Interviewer: The target is a putative bacterial pterin-4-alpha-carbinolamine dehydratase, with the sequence: MTAQELAQQHCTPQKGAHKRLSGETLAKHLLTVPGWIEADNHIAKDFQFTDYEQVVGFVNQVAALATAEDHHPDIMFGFNRVRIVFTTHSVRGVSMNDLICAARIEAMRSA

The starting nanobody, numbered sequentially rather than by an antibody scheme, is: QVQLQESGGGLVQAGGSLRLSCAASGTIRRILEMGWYRQAPGKERELVAGITSKGVAAYADSVKGRFTISRDNAKNTVYLQMNSLKPEDTAVYYCAVTAIAVGSGGWMDDYWGQGTQVTVSS

Structure prediction before any mutation:
């Protein structure tokens, strides 16, 4: 499944351990969204910008996406960098929702 | 600062093998993920293979079973062993690394190599 195909999907309720991604399955999906890494049952990427106005704009775009998908990351940001962190609490790890949102964020930056 | 140096590309006949290397150098605090991407003329860059810091490898379907990714953490180097090469594998191959540089404040960045040409003749 390509990043473009992932970005066209929408988040859905993830219930049960069988929805958790791990091992080669998770690693393969992460290859489609370069720069996103897995750590501690979360996926994360750092983004760099030239100024704080671009940072705030990006953060607001991500917040709007999260609201629309009802799937919310942790966001940390400073003067010229943003860290976006996703996890799915109901599966205690990474689910397809995390990857869909990662792919949607990548698509936002390409547009 | 992190710099990537790719090597091992070239011209090979179909069915042959090549081994690509990519060494990361500079002021590196930690290397997280390493991988290979490729771009054929007129096409978008596509993933080929990636390997996590824990050594978990993943492959694009088009190369699975023929290519093997590995990494040497002591040398900050990632390898791509390419066997049973086909003309459709012809592309510029790019090394990519996600790393934390010394002085980055703990932030991750993506680094890309300049690319190395792989040409597979029929």
């Amino acid at each position: 499944m390509t990043a473009q195909e992932l970005a066209q999907q929408h988040c859905t309720p993830q219930k049960g351990a069988h929805k958790r991604l791990s091992g080669e399955t998770l690693a393969k999906h992460l290859l489609t969204v370069p720069g996103w890494i897995e750590a501690d049952n979360h996926i994360a990427k750092d983004f760099q910008f030239t100024d704080y106005e671009q940072v705030v704009g990006f953060v607001n775009q991500v917040a709007a996406l999260a609201t629309a998908e009802d799937h919310h990351p942790d966001i940390m940001f400073g003067f010229n960098r943003v860290r976006i962190v996703f996890t799915t609490h109901s599966v205690r790890g990474v689910s397809m929702n995390d990857l869909i949102c990662a792919a949607r964020i990548e698509a936002m930056r390409s547009a | 600062q992190v710099q990537l140096q790719e090597s091992g590309g070239g011209l090979v006949q179909a069915g042959g093998s090549l081994r690509l290397s990519c060494a990361a150098s500079g002021t590196i605090r930690r290397i997280l993920e390493m991988g290979w991407y490729r771009q054929a003329p007129g096409k978008e860059r596509e993933l080929v293979a990636g390997i996590t810091s824990k050594g978990v490898a993943a492959y694009a379907d088009s190369v699975k079973g023929r290519f093997t990714i590995s990494r040497d953490n002591a040398k900050n180097t990632v390898y791509l062993q390419m066997n049973s090469l086909k003309p459709e594998d012809t592309a510029v191959y790019y090394c990519a690394v996600t790393a934390i540089a010394v002085g980055s404040g703990g932030w991750m960045d993506d680094y890309w190599g300049q690319g190395t040409q792989v040409t597979v003749s029929s």

Designer: Every structure and binding outcome here is predicted from a model of the interface, not measured.

Interviewer: The first trial is W107D, in the nanobody's CDR3. What happens?

Designer: It is expected to be a weaker binder than the starting design, which remains the incumbent, the best design so far. Trp107 lies against the target's Asp46, Arg81, Val82 and Arg83. With aspartate there, the complex cannot be modelled reliably. A negative charge might seem suited to two arginines, but it probably cannot replace the broad ring surface, and the target's Asp46 may repel it.

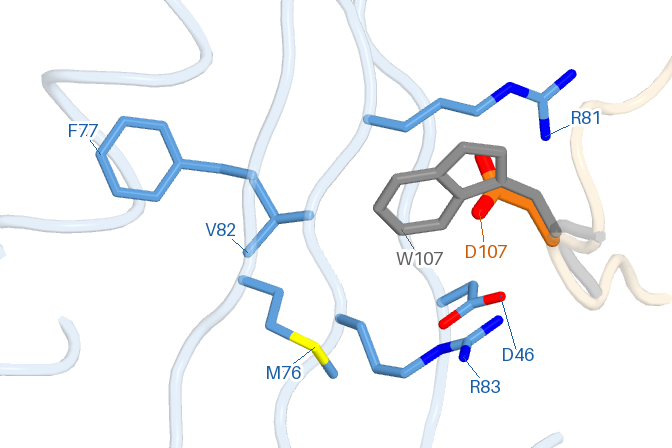
W107D is laid onto the earlier pose near the target's Asp46, Arg81 and Arg83, with the old side chain gray, the new one orange and target residues blue. The close-ups each come from a single predicted structure, whose polar contacts are dashed; some don't hold up in repeat predictions, and the text doesn't count them.

Interviewer: What about W107Y at the same position?

Designer: This is expected to be a far stronger binder, and it becomes the incumbent. Tyr107 keeps contact with the target's Asp46 and Arg81 but gives up Val82 and Arg83. Elsewhere, the binder's Met108 leaves the target's Ala44, while CDR2 gains contacts: Thr52 meets the target's Ala27 and Leu31, and Ser53 hydrogen-bonds to the backbone of its Glu38. My inference is that the smaller ring still suits this charged strand surface while letting the whole nanobody settle better.

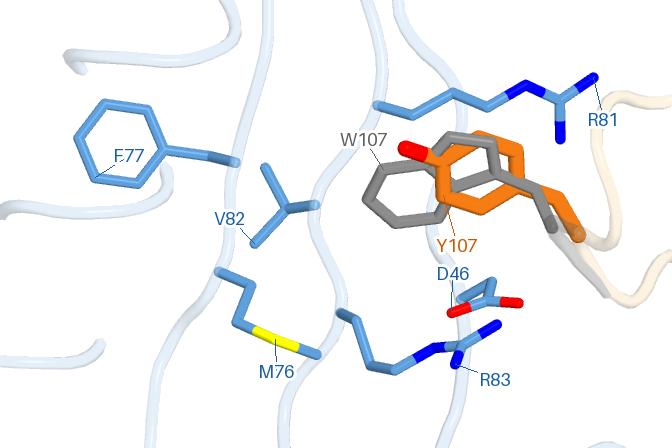
W107Y is shown with the target's Asp46, Arg81, Val82 and Arg83.

Interviewer: With Tyr107 in place, how does S53E in CDR2 fare?

Designer: We expect a much weaker binder. Ser53's hydrogen bond to the target's Glu38 backbone disappears, and glutamate finds no lasting partner. The binder's Lys54 also loses its salt bridge to Glu38, and Thr52 loses its contacts. Putting a longer, acidic side chain beside an acidic target residue plausibly pushes the loop away.

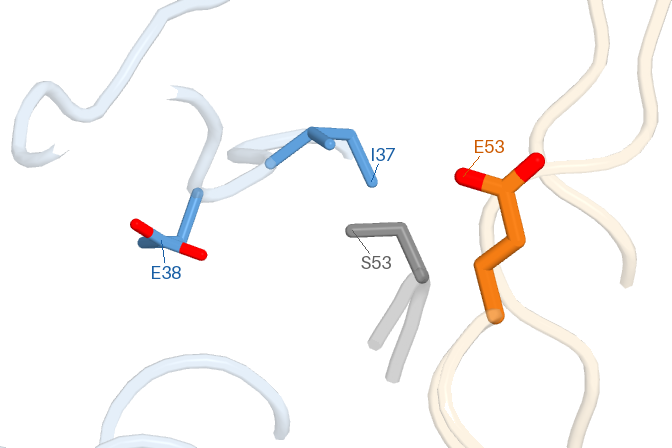
S53E is shown beside the target's Ile37 and Glu38.

Interviewer: And A58L, further along CDR2?

Designer: A far weaker binder is expected here too. Ala58 rests against Ala27 and Lys28 on a target helix, whereas the leucine variant has no dependable modelled position. A methyl group suits such a close approach, and leucine probably needs more room than the helix leaves.

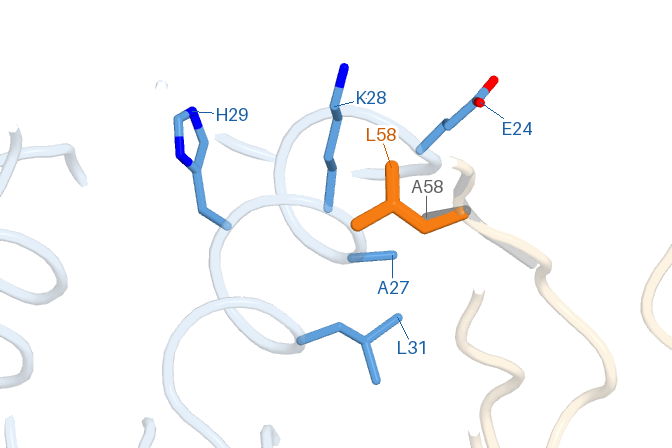
A58L is laid onto the earlier pose by the target's Ala27, Lys28 and Leu31.

Interviewer: What does D110W do in CDR3?

Designer: It is expected to be a weaker binder than the incumbent. Asp110 forms a salt bridge with the target's Lys45, and tryptophan trades that for contact with Gly35 in a target loop. The large, rigid ring may fit that loop too poorly to repay the exchange. This mutation alone cannot tell us how much the charge matters.

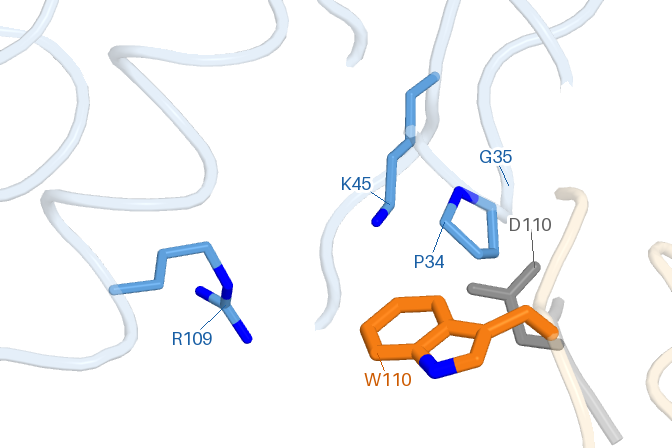
D110W is shown with the target's Pro34, Gly35 and Lys45.

Interviewer: Now take T98I, at the base of CDR3.

Designer: The expectation is a much weaker binder. Isoleucine touches the target's Gly35 and Ile37, just as threonine does, but the surroundings change. The binder's framework Tyr37 loses its hydrogen bond to the backbone of the target's Leu31, and Thr52 leaves Ala27 and Leu31. Added contacts from the binder's Ala58 and Met108 do not appear to compensate.

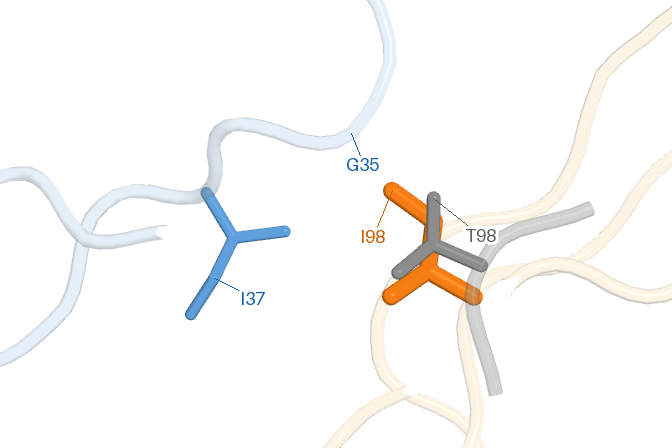
T98I is shown against the target's Gly35 and Ile37.

Interviewer: Valine is closer to threonine in size. How does T98V compare with the incumbent?

Designer: It too is expected to be a far weaker binder. Val98 still meets the target's Gly35 and Ile37, yet the binder loses its Thr52 contacts and Ser53 hydrogen bond. Since valine nearly matches threonine's shape, bulk cannot explain both substitutions. Both remove the hydroxyl, which I suspect helps position the binder, although no hydrogen bond from it to the target is seen.

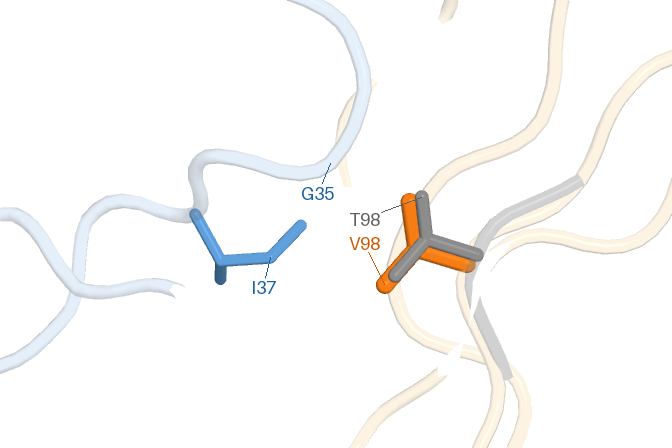
T98V is shown with the target's Gly35 and Ile37.

Interviewer: Back in CDR2, what comes of V56I?

Designer: That makes for a much weaker expected binder. Val56 sits against the target's Ala27, while isoleucine only grazes Gly23, Glu24 and Ala27. Again the binder's Thr52 and Ser53 lose their partners as Met108 regains the target's Ala44. One extra carbon may be enough to lift CDR2 off the helix and undo the fit that came with Tyr107.

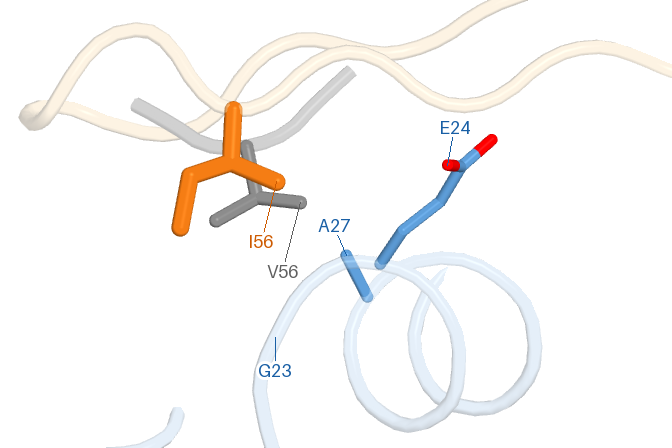
V56I is shown near the target's Gly23, Glu24 and Ala27.

Interviewer: What about G50F, at the start of CDR2?

Designer: It is expected to be a far weaker binder. Gly50 makes only slight contact with the target's Leu31, and with phenylalanine the model gives no trustworthy arrangement. A ring beside leucine sounds chemically reasonable, but the binder's Leu47 and Thr52 already surround that residue. Glycine probably leaves the space that Leu31 needs.

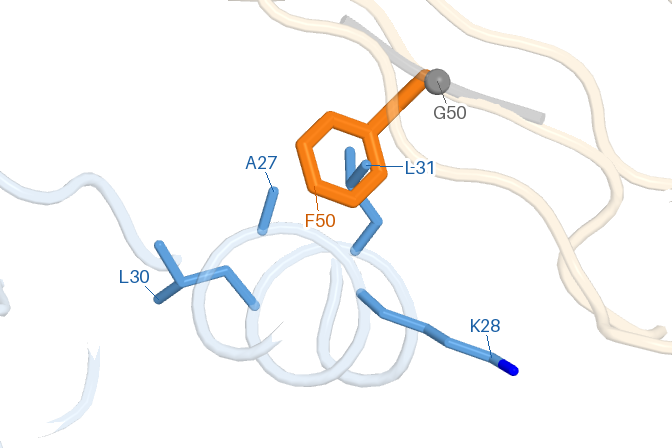
G50F is laid onto the earlier pose near the target's Ala27, Lys28, Leu30 and Leu31.

Interviewer: Returning to CDR3, how does Y107L do?

Designer: A much weaker binder is expected. Tyrosine lies against the target's Asp46 and Arg81, but the leucine variant cannot be placed with confidence, so its contacts are uncertain. Hydrophobicity alone seems insufficient. Tyrosine and tryptophan both offer a flat ring with a polar group, which can suit an arginine and its charged neighbours.

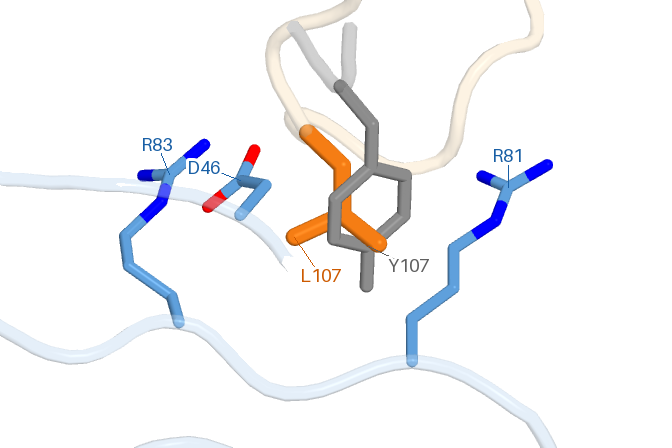
Y107L is shown with the target's Asp46, Arg81 and Arg83.

Interviewer: And G106A, next door?

Designer: This one is also expected to be a far weaker binder. In the incumbent, Gly106 just brushes the target's Asp46 and Arg83, and adding a methyl leaves the binding arrangement unresolved. Such light contacts do not explain the size of the effect. Glycine may permit a backbone turn that presents the binder's Tyr107 and Met108 to the target.

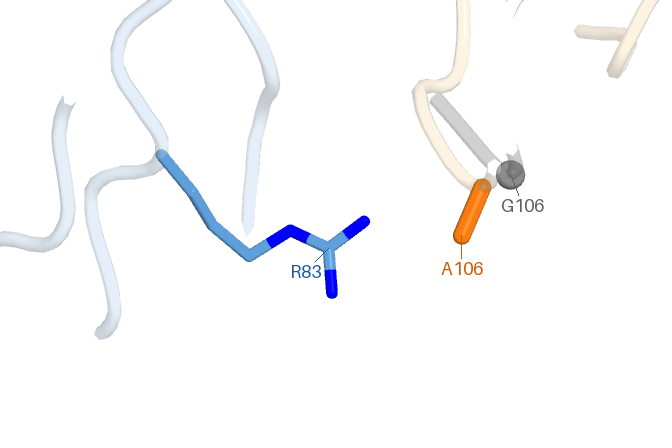
G106A is shown beside the target's Arg83.

Interviewer: What is the outcome of Y107E?

Designer: We expect a far weaker binder than the incumbent. The ring that meets the target's Asp46 and Arg81 is gone, and no reliable complex emerges. Glutamate reaches further than aspartate, but neither acid substitutes for an aromatic side chain. Across the residues tried here, a ring appears to matter more than a charge complementary to the arginines.

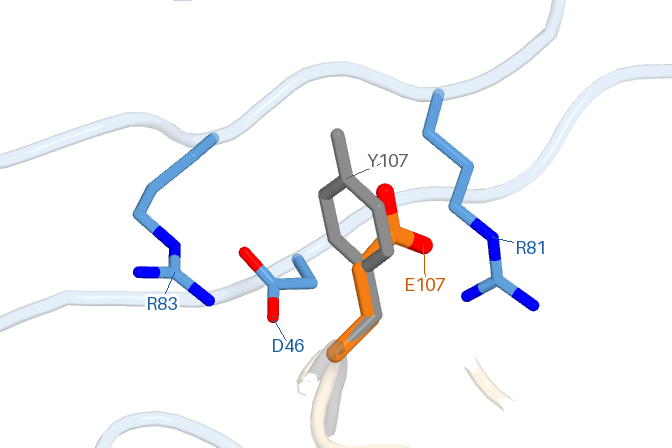
Y107E is laid onto the earlier pose by the target's Asp46, Arg81 and Arg83.

Interviewer: Moving to CDR1, what does E33Y give?

Designer: It gives what is expected to be a much weaker binder. Glu33 rests against the target's Ile37, presumably through the carbon part of its side chain. With tyrosine, the model cannot settle on a placement. The stiff ring may crowd a spot where the binder's Leu32, Thr98 and Met108 also converge on Ile37.

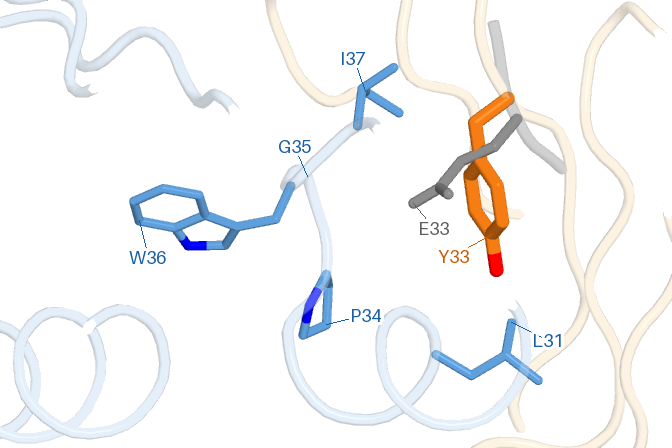
E33Y is shown with the target's Leu31, Pro34, Gly35, Trp36 and Ile37.

Interviewer: How about A57I, in CDR2?

Designer: It is expected to be a stronger binder, so Ile57 joins Tyr107 in the new incumbent. Both alanine and isoleucine only skim the target's Glu24. The sole added contact is remote, between the binder's framework Glu44 and the target's Gln4. The local contacts do not explain the gain. A beta-branched side chain might steady this stretch of the nanobody, but that is conjecture.

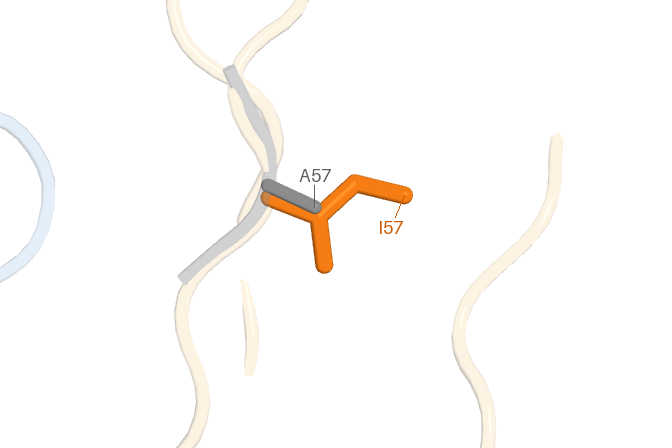
A57I is shown alone, with no target residue close enough to be drawn.

Interviewer: On that background, what does K54A do?

Designer: It is expected to be about as strong a binder, and the incumbent keeps its lysine. Lys54's salt bridge to the target's Glu38 becomes a glancing touch from alanine, and the binder's Tyr37 loses its packing against the target's Leu31. The charge pair seems to add little, perhaps because water competes for it. That suggests losing this bridge was not the main problem with S53E.

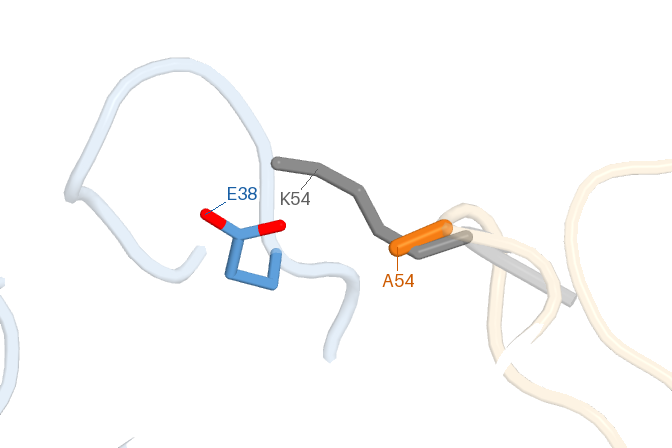
K54A is shown beside the target's Glu38.

Interviewer: And D110L, in CDR3?

Designer: A stronger binder is expected, and the mutation is carried forward. Leucine gives up aspartate's salt bridge with the target's Lys45 and settles against Pro34. The binder's Asp109 also loses a hydrogen bond to the target's Gln48. Tryptophan removed the same salt bridge, so the difference probably lies in the replacement: leucine meets proline's nonpolar ring, whereas the bulkier tryptophan meets Gly35.

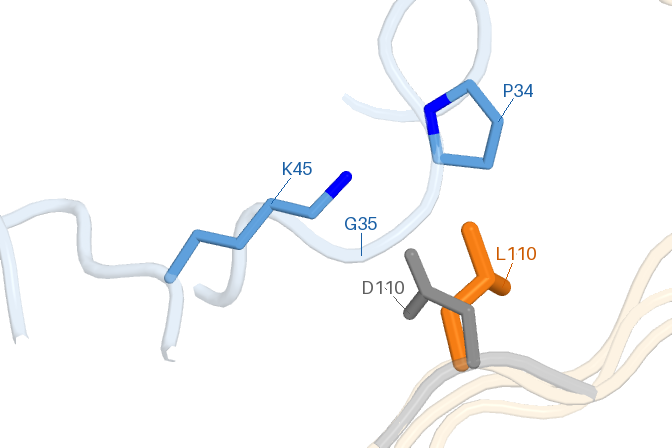
D110L is shown with the target's Pro34, Gly35 and Lys45.

Interviewer: Which design comes out best overall?

Designer: The one carrying A57I+W107Y+D110L. It is expected to be a far stronger binder than the start, and its interface is modelled with confidence. Its sequence is: QVQLQESGGGLVQAGGSLRLSCAASGTIRRILEMGWYRQAPGKERELVAGITSKGVIAYADSVKGRFTISRDNAKNTVYLQMNSLKPEDTAVYYCAVTAIAVGSGGYMDLYWGQGTQVTVSS

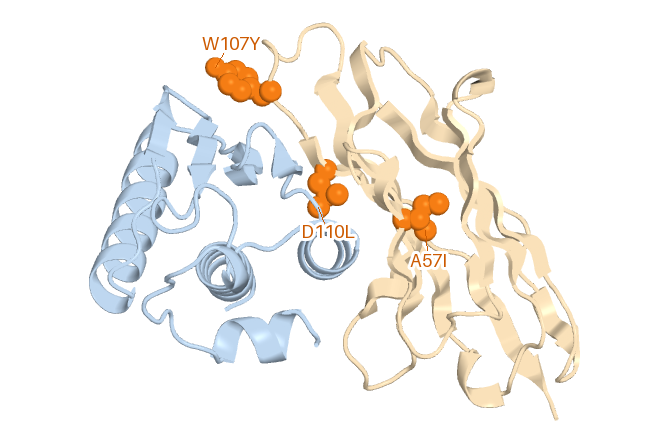
The whole final complex has the target in pale blue and the binder in pale orange, with side chains that differ from the start as orange spheres.

Interviewer: So what does this target want from a binder?

Designer: The predictions favor close, largely nonpolar contact around the target's Leu31, Pro34 and Ile37. The binder's Glu33, Tyr37, Leu47 and Thr52 surround Leu31, its Tyr37, Leu110 and Trp112 meet Pro34, and its Leu32, Glu33, Thr98 and Met108 cover Ile37. Met108 also hydrogen-bonds through its backbone to the target's Asp46, while the binder's Asp61 and Lys64 pair with the target's Lys28 and Glu24. Many of these positions are never varied, so their individual importance is unknown.

Among the binder positions tried, the predictions favor an aromatic ring at 107, preferably tyrosine, along with leucine at 110, isoleucine at 57 and threonine at 98. They favor keeping Gly50, Ser53, Val56, Ala58 and Gly106 compact. They disfavor acids at 53 and 107, leucine at 107, large rings at 33, 50 and 110, and loss of the hydroxyl at 98. The salt bridges from 54 and 110 look dispensable, while a snug fit of CDR2 against the target's helix appears worth preserving.